How can an antibody grip a surface where exposed leucines and backbone groups lie among charges of both signs? That is the problem posed by this largely helical site on a STAS domain-containing protein from an unclassified Amycolatopsis. However plausible, the structures and binding effects below are computed, not measured.

Target: MPSHENASAGSSADDSLVVARRHIDGVTVLTVTGEVDLLTVADFTAALGSVPPGPLALDLTGVTFLDSSGINAILRASGKVEAAGDRLLVIADIADETDTVGRPLRLSGADELLTFAPSVTAALARLR

Starting antibody Fv: VH: EVQLQQSGAELVKPGASVKLSCTSSGFTSDIVVYQWVKQRPEEGLEWIGRILVLVGLTKYDPKFQGKATITVDTSSNTAYLQLNSLTSEDTALYYCTRRDINGGPAYDYWGQGTLVTVSA VL: DIQMTQSPASLSASVGETVTITCRASGNIPYSVSWFQQKQGKSPQLLVYSGSFLTDGVPSRFSGSGSGTQYSLKINSLQPEDFGTYYCQHSDYDTSTFGGGTKLEIK

Predicted starting complex, target first:
């Protein structure tokens, strides 16, 4: 087999996952880029846990891989936000059955426990 | 193999309360949702509510707000449905169902149903 | 609050026929529709979830489809064990609603 750009023995710490946080009109926006898996889920969970109280828009459009550990983290975060009386919206392409985020969410049935928006702009319109 | 065993039939008087149980056996899952579903004789299914076990968060159909309370005891893997202020409208078969979310294909388990009969 | 209007309420068909059952939502919903089969005297069983995903062990002659406000369950080449009552269910974070049901009877 030829060499691949994915030849590293695993993700280097932090290099395969980037989480950016912004505050817009009272809403926290987390933008997640890269892979969410057993190697990165601790960092992902920490980023979710660092969010101040209030509504949360979780932008997963830049995620290239999502496994069960990531799905668990998203559902835990959603449950915490909702238990505090706020709302979490996930930005992901739920319509495309081949999408790297939408497909695992739908296949697992986790989508039935989450609320989606098509874009950050749409999420902000609902959350403010 | 997960199985849901529901408590036995109840014959109760109007105005009373009843607490139904639903015990899971078999494998545990990372994310478990219990739901309760009502079915009156010869009628369709009505969603009562659910509990997301992970965080203990409940949601109810508005028709069952104040009527139903869903709880879970994680140490015994048992979900409960309490029904208050019973009337003849509450005479029905009550199903417990559990959905497991584990990152692969979802699994859905149903109990056998518990018949509640409310009569004077 | 999303209402689900299921049609038809009853349907007669012969073994080998193909049938389609439809649920219409009162507003747009994003693929969060499940389909259940209930045989007389038995608990419901999940066939399809999240619009189109088959539960393990469900024959491939069952398929779910739809988007927006309109969702369907198609049963190709009906078998004797397929007769019973079918329900759609919409679920989201806040609530869940069953359709009124479709009784599928042998012709």
């Amino acid at each position: 087999m030829p060499s691949h750009e994915n030849a590293s023995a695993g993700s280097s710490a932090d290099d395969s996952l980037v989480v950016a946080r912004r505050h817009i009109d009272g809403v926290t926006v987390l933008t997640v880029t890269g892979e969410v898996d057993l190697l990165t889920v601790a960092d992902f969970t920490a980023a979710l846990g660092s969010v101040p109280p209030g509504p949360l828009a979780l932008d997963l459009t830049g995620v290239t891989f999502l496994d069960s550990s990531g799905i668990n983290a998203i559902l835990r975060a959603s449950g915490k936000v909702e238990a505090a009386g706020d709302r979490l919206l996930v930005i992901a392409d739920i319509a495309d059955e081949t999408d790297t985020v939408g497909r695992p969410l739908r296949l697992s049935g986790a989508d039935e426990l989450l609320t989606f928006a098509p874009s950050v702009t749409a999420a902000l319109a609902r959350l403010r | 193999e997960v199985q849901l065993q529901q408590s036995g039939a109840e014959l109760v008087k109007p105005g009373a309360s009843v607490k139904l149980s639903c015990t899971s056996s078999g494998f545990t899952s990372d994310i478990v949702v219990y739901q309760w579903v009502k079915q009156r004789p010869e009628e369709g299914l009505e969603w009562i509510g659910r509990i997301l076990v992970l965080v203990g968060l409940t949601k109810y159909d508005p028709k069952f707000q104040g009527k139903a309370t869903i709880t879970v005891d994680t140490s015994s893997n048992t979900a409960y449905l309490q029904l208050n202020s019973l009337t003849s409208e509450d005479t029905a078969l009550y199903y417990c169902t559990r959905r497991d979310i584990n990152g692969g294909p979802a699994y859905d388990y149903w109990g056998q149903g518990t018949l509640v009969t409310v009569s004077a | 609050d999303i209402q689900m209007t299921q049609s038809p309420a009853s349907l007669s068909a012969s073994v080998g026929e193909t049938v389609t059952i439809t649920c219409r939502a009162s507003g747009n919903i994003p693929y969060s529709v499940s389909w259940f089969q209930q045989k007389q005297g038995k608990s419901p069983q999940l066939l399809v979830y999240s619009g189109s995903f088959l539960t393990d062990g469900v024959p491939s002659r069952f398929s779910g489809s739809g988007s927006g406000t309109q969702y369907s369950l198609k049963i190709n080449s009906l078998q004797p064990e397929d007769f019973g009552t079918y329900y759609c269910q919409h679920s989201d974070y806040d609530t869940s609603t069953f359709g009124g049901g479709t009784k599928l009877e042998i012709k």

Numbering is sequential along each chain. Antibody residues are marked VH or VL; unmarked residues are the target's. The reference is the best design so far.

## Round 1

Q: Keep, cut or indifferent: VH Arg99 to Lys with VL Tyr49 to Ser?

A: Indifferent; predicted binding is flat. In CDR-H3, lysine fails to keep arginine's salt bridge to Glu112. In the framework, serine gives up tyrosine's contacts with Leu107 and Gly109. Neither interaction seems essential.

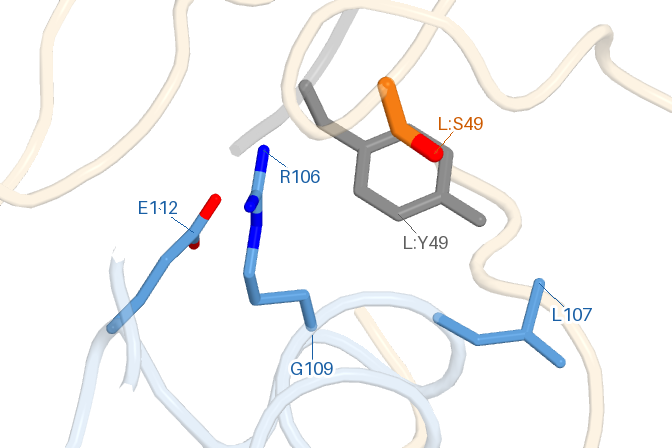
VL Tyr49 (gray) to Ser (orange), with target Arg106, Leu107, Gly109 and Glu112 in blue. In every panel, a dashed line is a polar contact in that particular model; only those that persist from model to model count as bonds in the text.

## Round 2

Q: Does VH Arg99 to Glu with VL Ser34 to Pro make a stronger binder?

A: No, it is predicted to be weaker. Glutamate replaces the salt bridge with a like charge beside Glu112, and proline removes a CDR-L1 hydrogen bond to that same residue. Repulsion and backbone strain are both plausible causes.

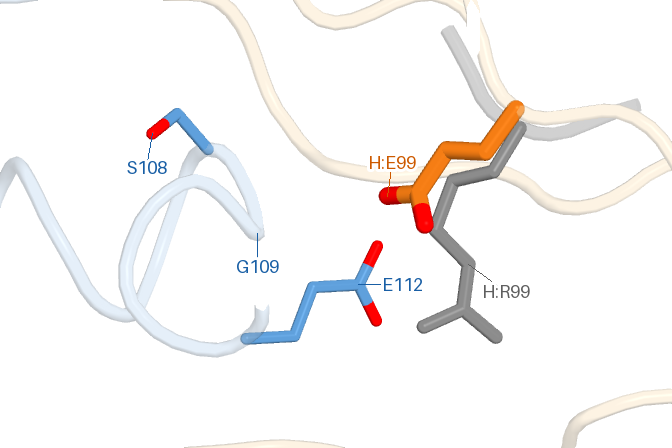
VH Arg99 to Glu, with target Ser108, Gly109 and Glu112.

## Round 3

Q: Do VL Ser34 to Gln, VL Ser52 to Thr and VL Phe53 to Leu weaken binding?

A: No, modelled binding looks unaffected. Glutamine preserves the hydrogen bond to Glu112, and leucine covers Arg106 and Leu107 as phenylalanine does. Threonine drops a bond to Glu97 without evident net cost.

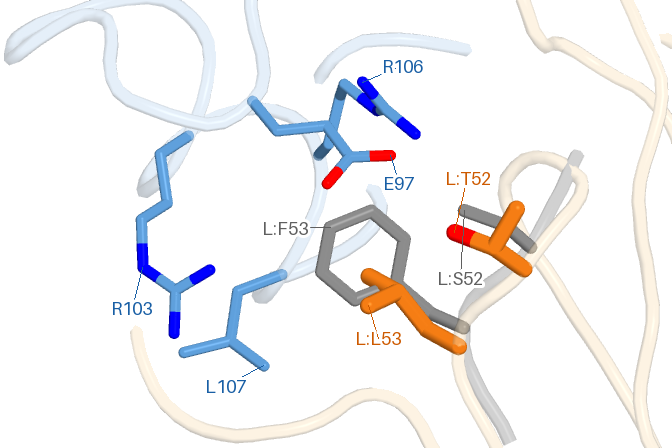
VL Phe53 to Leu and VL Ser52 to Thr, with target Glu97, Arg106 and Leu107.

## Round 4

Q: With VH Ile31 to His, VH Pro105 to Tyr and VL Ser50 to Tyr, how does binding compare with the reference?

A: It is predicted to be far weaker. VL Ser50 in CDR-L2 bonds through its backbone to Arg106 and Glu112; tyrosine loses those bonds while keeping others, perhaps because its ring crowds the site. Histidine gains a bond to Asn72 but leaves Leu75, and VH position 105 stays peripheral.

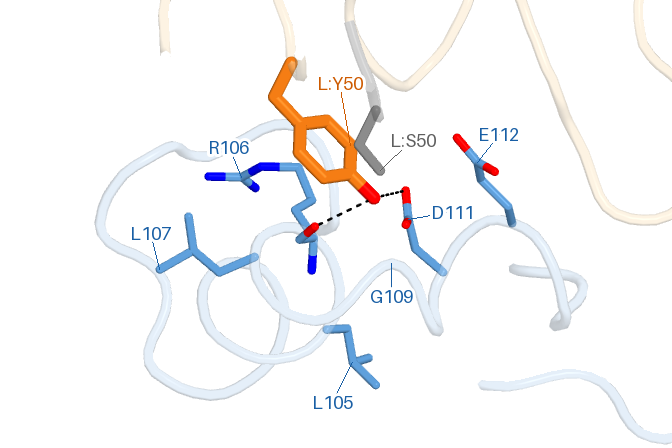
VL Ser50 to Tyr, with target Arg106, Asp111 and Glu112.

## Round 5

Q: What is the call on VH Asp30 to Leu, VL Phe53 to Asp and VL Asp94 to Tyr?

A: Indifferent; computed binding is level. The new aspartate trades packing against Arg106 and Leu107 for a salt bridge to Arg103. Tyrosine turns the Arg87 salt bridge into a hydrogen bond and meets Thr115, while leucine only grazes the target. These exchanges may cancel.

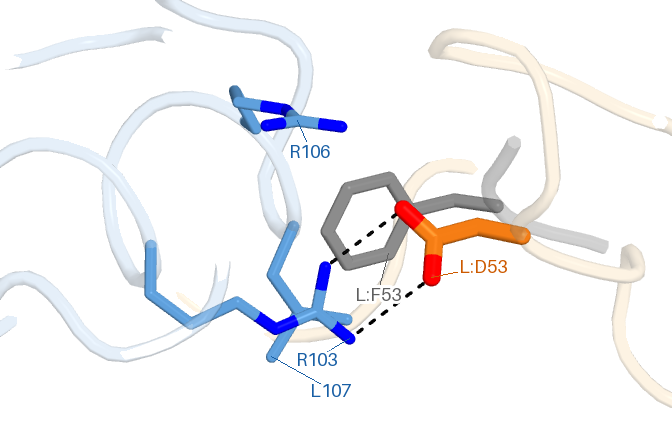
VL Phe53 to Asp, with target Arg103, Arg106 and Leu107.

## Round 6

Q: Is the variant with VH Leu52 to Ile, VL Tyr31 to Asp and VL Tyr49 to Asp a stronger binder?

A: No, it is expected to be weaker. Isoleucine gains contact with Leu113, but the tyrosines' packing against Arg106 and Leu107 disappears. Their replacements sit near Asp111 and Glu112, which probably repel them.

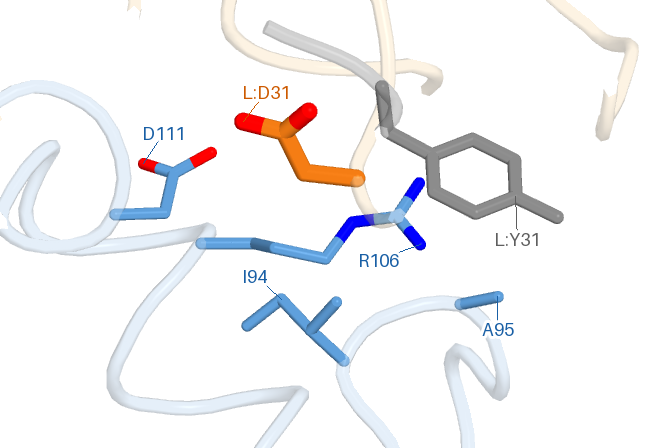
VL Tyr31 to Asp, with target Ile94, Arg106 and Asp111.

## Round 7

Q: Do VH Leu57 to Ile, VL Ser50 to Met and VL Ser91 to Asp weaken binding?

A: Yes, predicted binding falls sharply. The modelled complex is too uncertain to reveal new contacts. Judging from the reference, methionine might crowd the hydrogen bonds around Arg106, and aspartate would face Glu112.

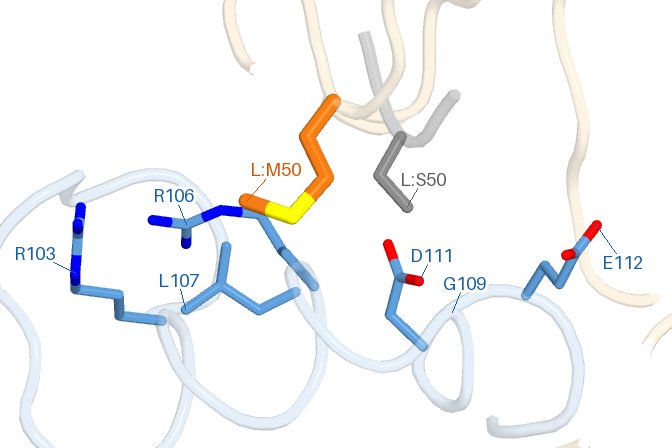
VL Ser50 to Met, with target Arg106, Asp111 and Glu112.

## Round 8

Q: How does the variant with VH Gly103 to Leu, VH Ala106 to Leu and VL Asp92 to Glu bind?

A: More tightly than the reference, by prediction, so all three edits carry forward. VH Leu106 rests against Gly109, whereas alanine makes a backbone bond to Leu107. VH Leu103 finds no lasting partner, and VL position 92 still just brushes Glu112. Nonpolar burial may help, as may a new salt bridge from VH Asp30 to Arg76.

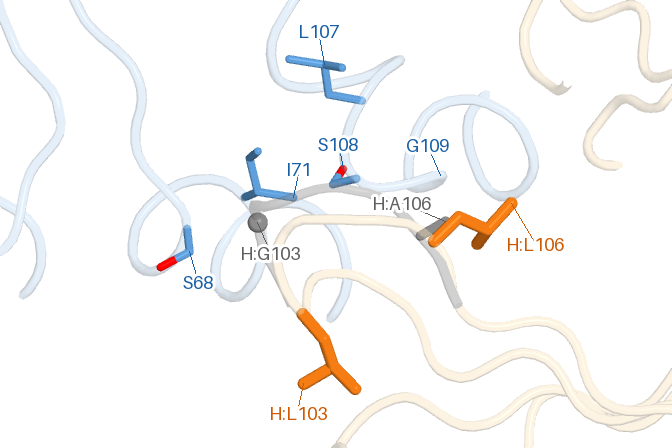
VH Ala106 to Leu and VH Gly103 to Leu, with target Ile71, Leu107 and Gly109.

## Round 9

Q: Keep, cut or indifferent: VH Arg99 to Asn, VH Asn102 to Glu and VL Tyr93 to Asn?

A: Keep; predicted binding improves, making this the reference. In CDR-L3, tyrosine leans on Glu82, whereas asparagine hydrogen-bonds to Glu82 and Thr115, retains Leu113 and adds Leu114. This network may outweigh the VH edits' loss of the Glu112 salt bridge and Ile71 contact. VH Lys59 also pairs with Glu82.

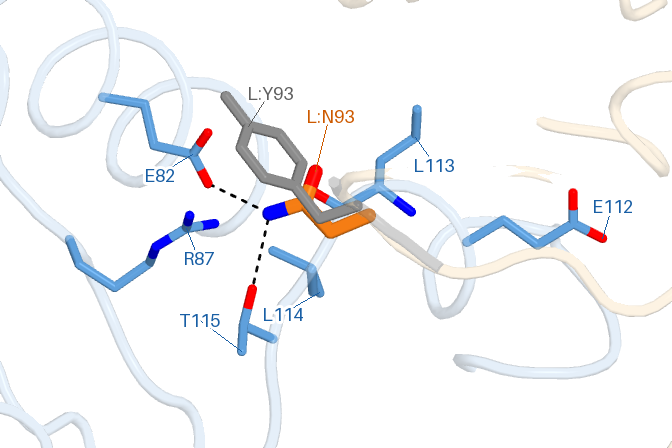
VL Tyr93 to Asn, with target Glu82, Leu113, Leu114 and Thr115.

## Round 10

Q: Does VH Pro105 to Gly with VL Glu92 to Asp make a stronger binder?

A: Yes, it is predicted to be stronger, and both edits stay, restoring the original VL Asp92. Neither position makes much contact before or after. Glycine may let CDR-H3 settle differently, since VH Ile101 gains packing against Ser108, Gly109 and Ala110.

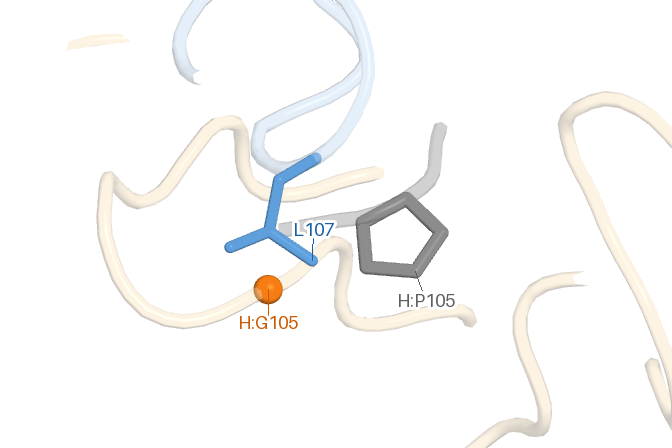
VH Pro105 to Gly near target Leu107, with the old binder laid onto the new pose.

## Round 11

Q: Do VH Asp30 to Tyr, VH Ile101 to Arg and VL Asn93 to Ile weaken binding?

A: Yes, the predicted loss is large. Arginine reaches Glu112 but abandons Ser108 and Ala110, and the new isoleucine forfeits asparagine's hydrogen bonds. Either could be responsible, and tyrosine's added contact with Asn72 does not compensate.

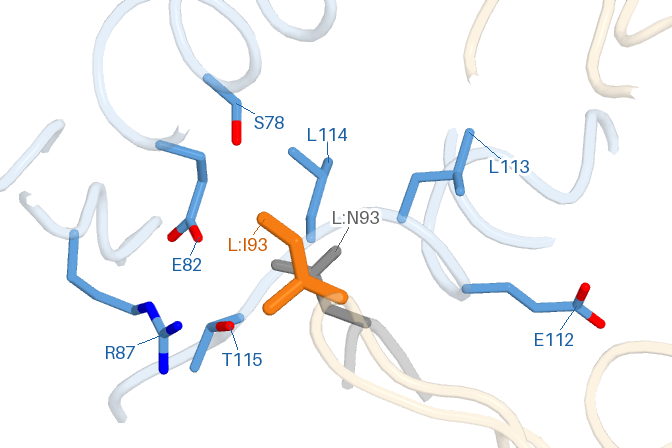
VL Asn93 to Ile, with target Glu82, Leu113 and Thr115.

## Round 12

Q: With VH Glu102 to Ser, VL Ser52 to Asn and VL Asn93 to Ser, how does binding compare?

A: Modelled binding roughly matches the reference. VL Ser93 loses Glu82 but bonds to Thr115 and the Leu114 backbone, suggesting that another small polar residue can serve. VL Asn52 adds bonds to Glu97 and Arg106, while VH position 102 remains marginal.

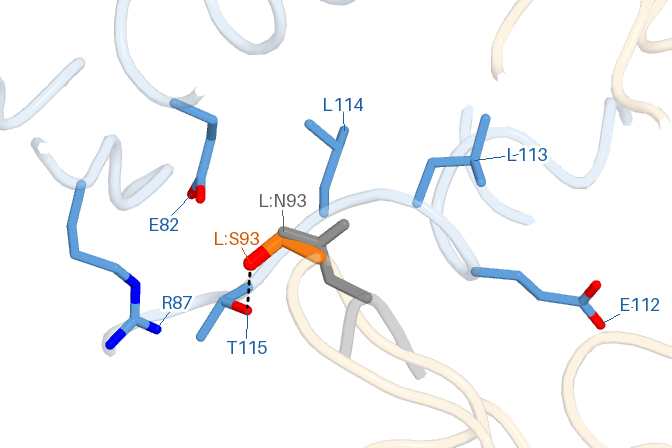
VL Asn93 to Ser, with target Glu82, Leu114 and Thr115.

## Round 13

Q: What is the call on VH Leu106 to Ile, VL Tyr49 to Asn and VL Asn93 to Leu?

A: Cut; predicted binding worsens. The first two edits preserve bonds to the Leu107 backbone, although tyrosine's packing goes. VL Leu93 fills its site but cannot bond to Glu82 or Thr115 through its side chain, a likely cost that echoes round 11.

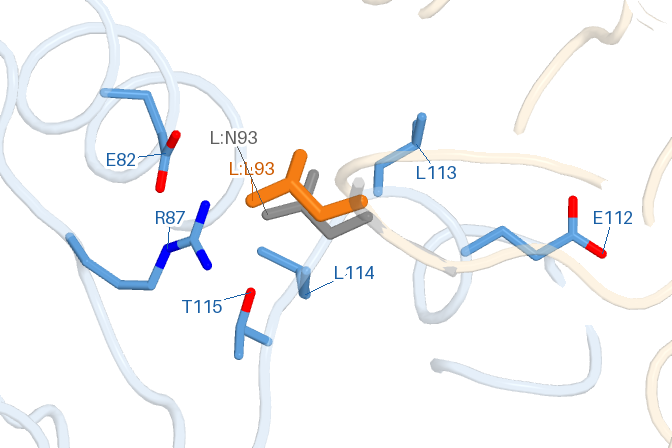
VL Asn93 to Leu, with target Glu82, Leu114 and Thr115.

## Round 14

Q: Is the variant with VH Ile101 to Leu and VL Ser32 to Ile a stronger binder?

A: No, it is expected to bind about as well. Leucine still covers Ser108 through Ala110 but loses Leu113. VL Ile32 reaches Asp111 and Glu112, which serine does not, possibly offsetting that loss.

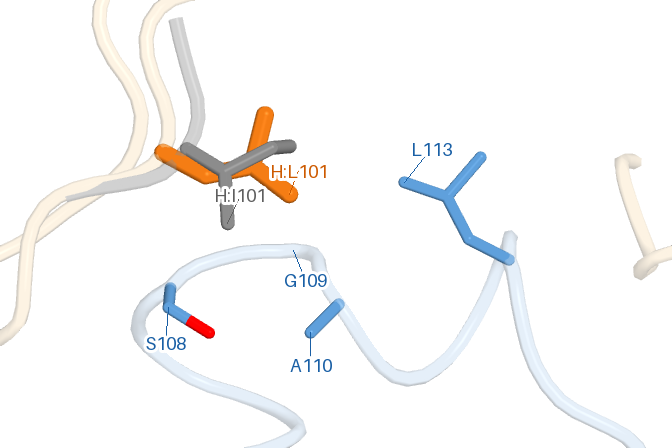
VH Ile101 to Leu, with target Ser108, Gly109, Ala110 and Leu113.

## Round 15

Q: Do VH Ile31 to Gly, VH Lys59 to Arg and VL Ser91 to Arg weaken binding?

A: Yes, computed binding drops steeply. Glycine strips away CDR-H1 packing against Asn72 and Leu75, while VH Arg59 keeps the Glu82 salt bridge. VL Arg91 gains one to Glu112, but may be too bulky for serine's place.

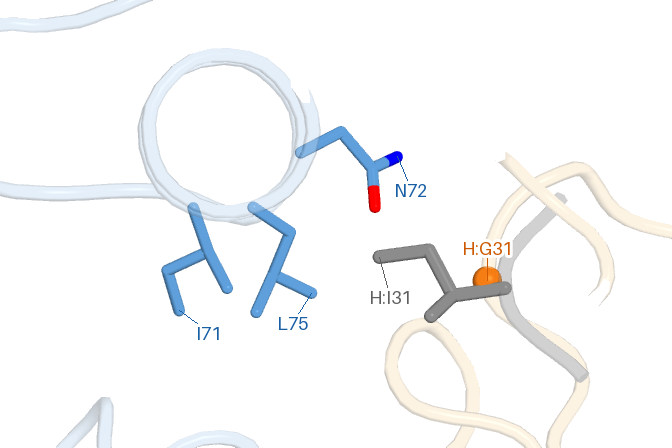
VH Ile31 to Gly, with target Ile71, Asn72 and Leu75.

## Round 16

Q: How does the variant with VH Leu52 to Pro, VH Leu106 to Phe and VL Ser52 to Asn bind?

A: More weakly than the reference, by prediction. Phenylalanine meets Ser108 and Gly109 but loses the backbone bond to Leu107. Proline gives up a faint Leu113 contact and may distort CDR-H2. VL Asn52 repeats its bonds from round 12, making it the less likely cause.

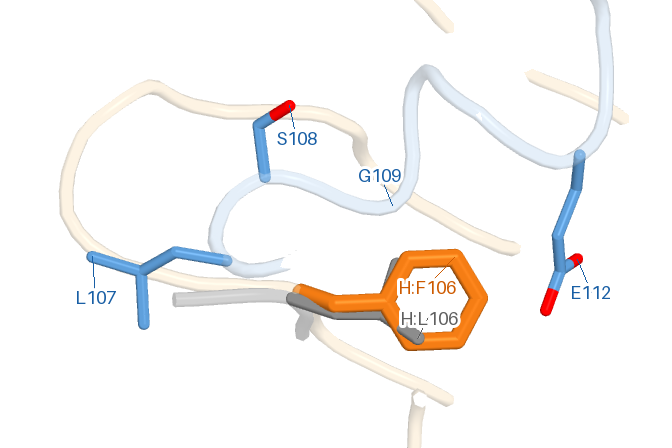
VH Leu106 to Phe, with target Leu107, Ser108 and Gly109.

## What this target wants

The best design comes from round 10 and is predicted to bind far better than the start, with a confidently modelled interface. It carries VH Asn99, VH Glu102, VH Leu103, VH Gly105, VH Leu106 and VL Asn93.

Final design: VH: EVQLQQSGAELVKPGASVKLSCTSSGFTSDIVVYQWVKQRPEEGLEWIGRILVLVGLTKYDPKFQGKATITVDTSSNTAYLQLNSLTSEDTALYYCTRNDIELGGLYDYWGQGTLVTVSA VL: DIQMTQSPASLSASVGETVTITCRASGNIPYSVSWFQQKQGKSPQLLVYSGSFLTDGVPSRFSGSGSGTQYSLKINSLQPEDFGTYYCQHSDNDTSTFGGGTKLEIK

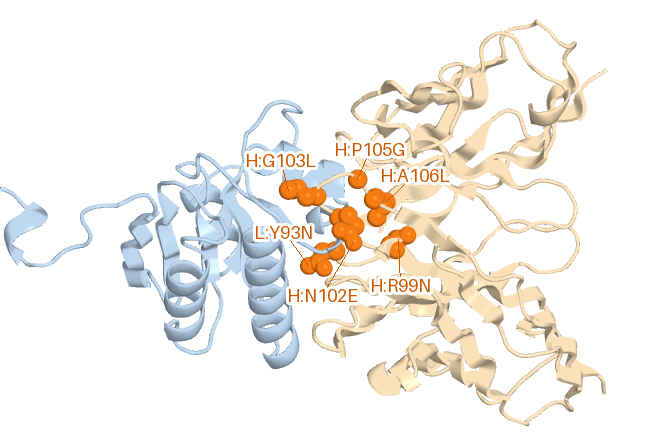
The final complex, with the target pale blue, the binder pale orange and changed side chains as orange spheres.

Because edits come in groups, individual preferences remain inferences. The predictions favor aliphatic side chains at VH position 31, against Asn72 and Leu75, and at VH position 101, against Ser108 through Ala110, supported by flexible VH Gly105 and by VH Leu106. They favor a small hydrogen-bonding residue at VL position 93 beside Thr115, compact serines at VL positions 50 and 91, and VL Tyr31 across Ile94, Arg106 and Asp111.

They disfavor new acids close to Asp111 and Glu112, bulk at VL position 50 and aliphatic residues at VL position 93. A salt bridge to Glu112 appears neither necessary nor sufficient; close packing and well-placed hydrogen bonds seem to matter more.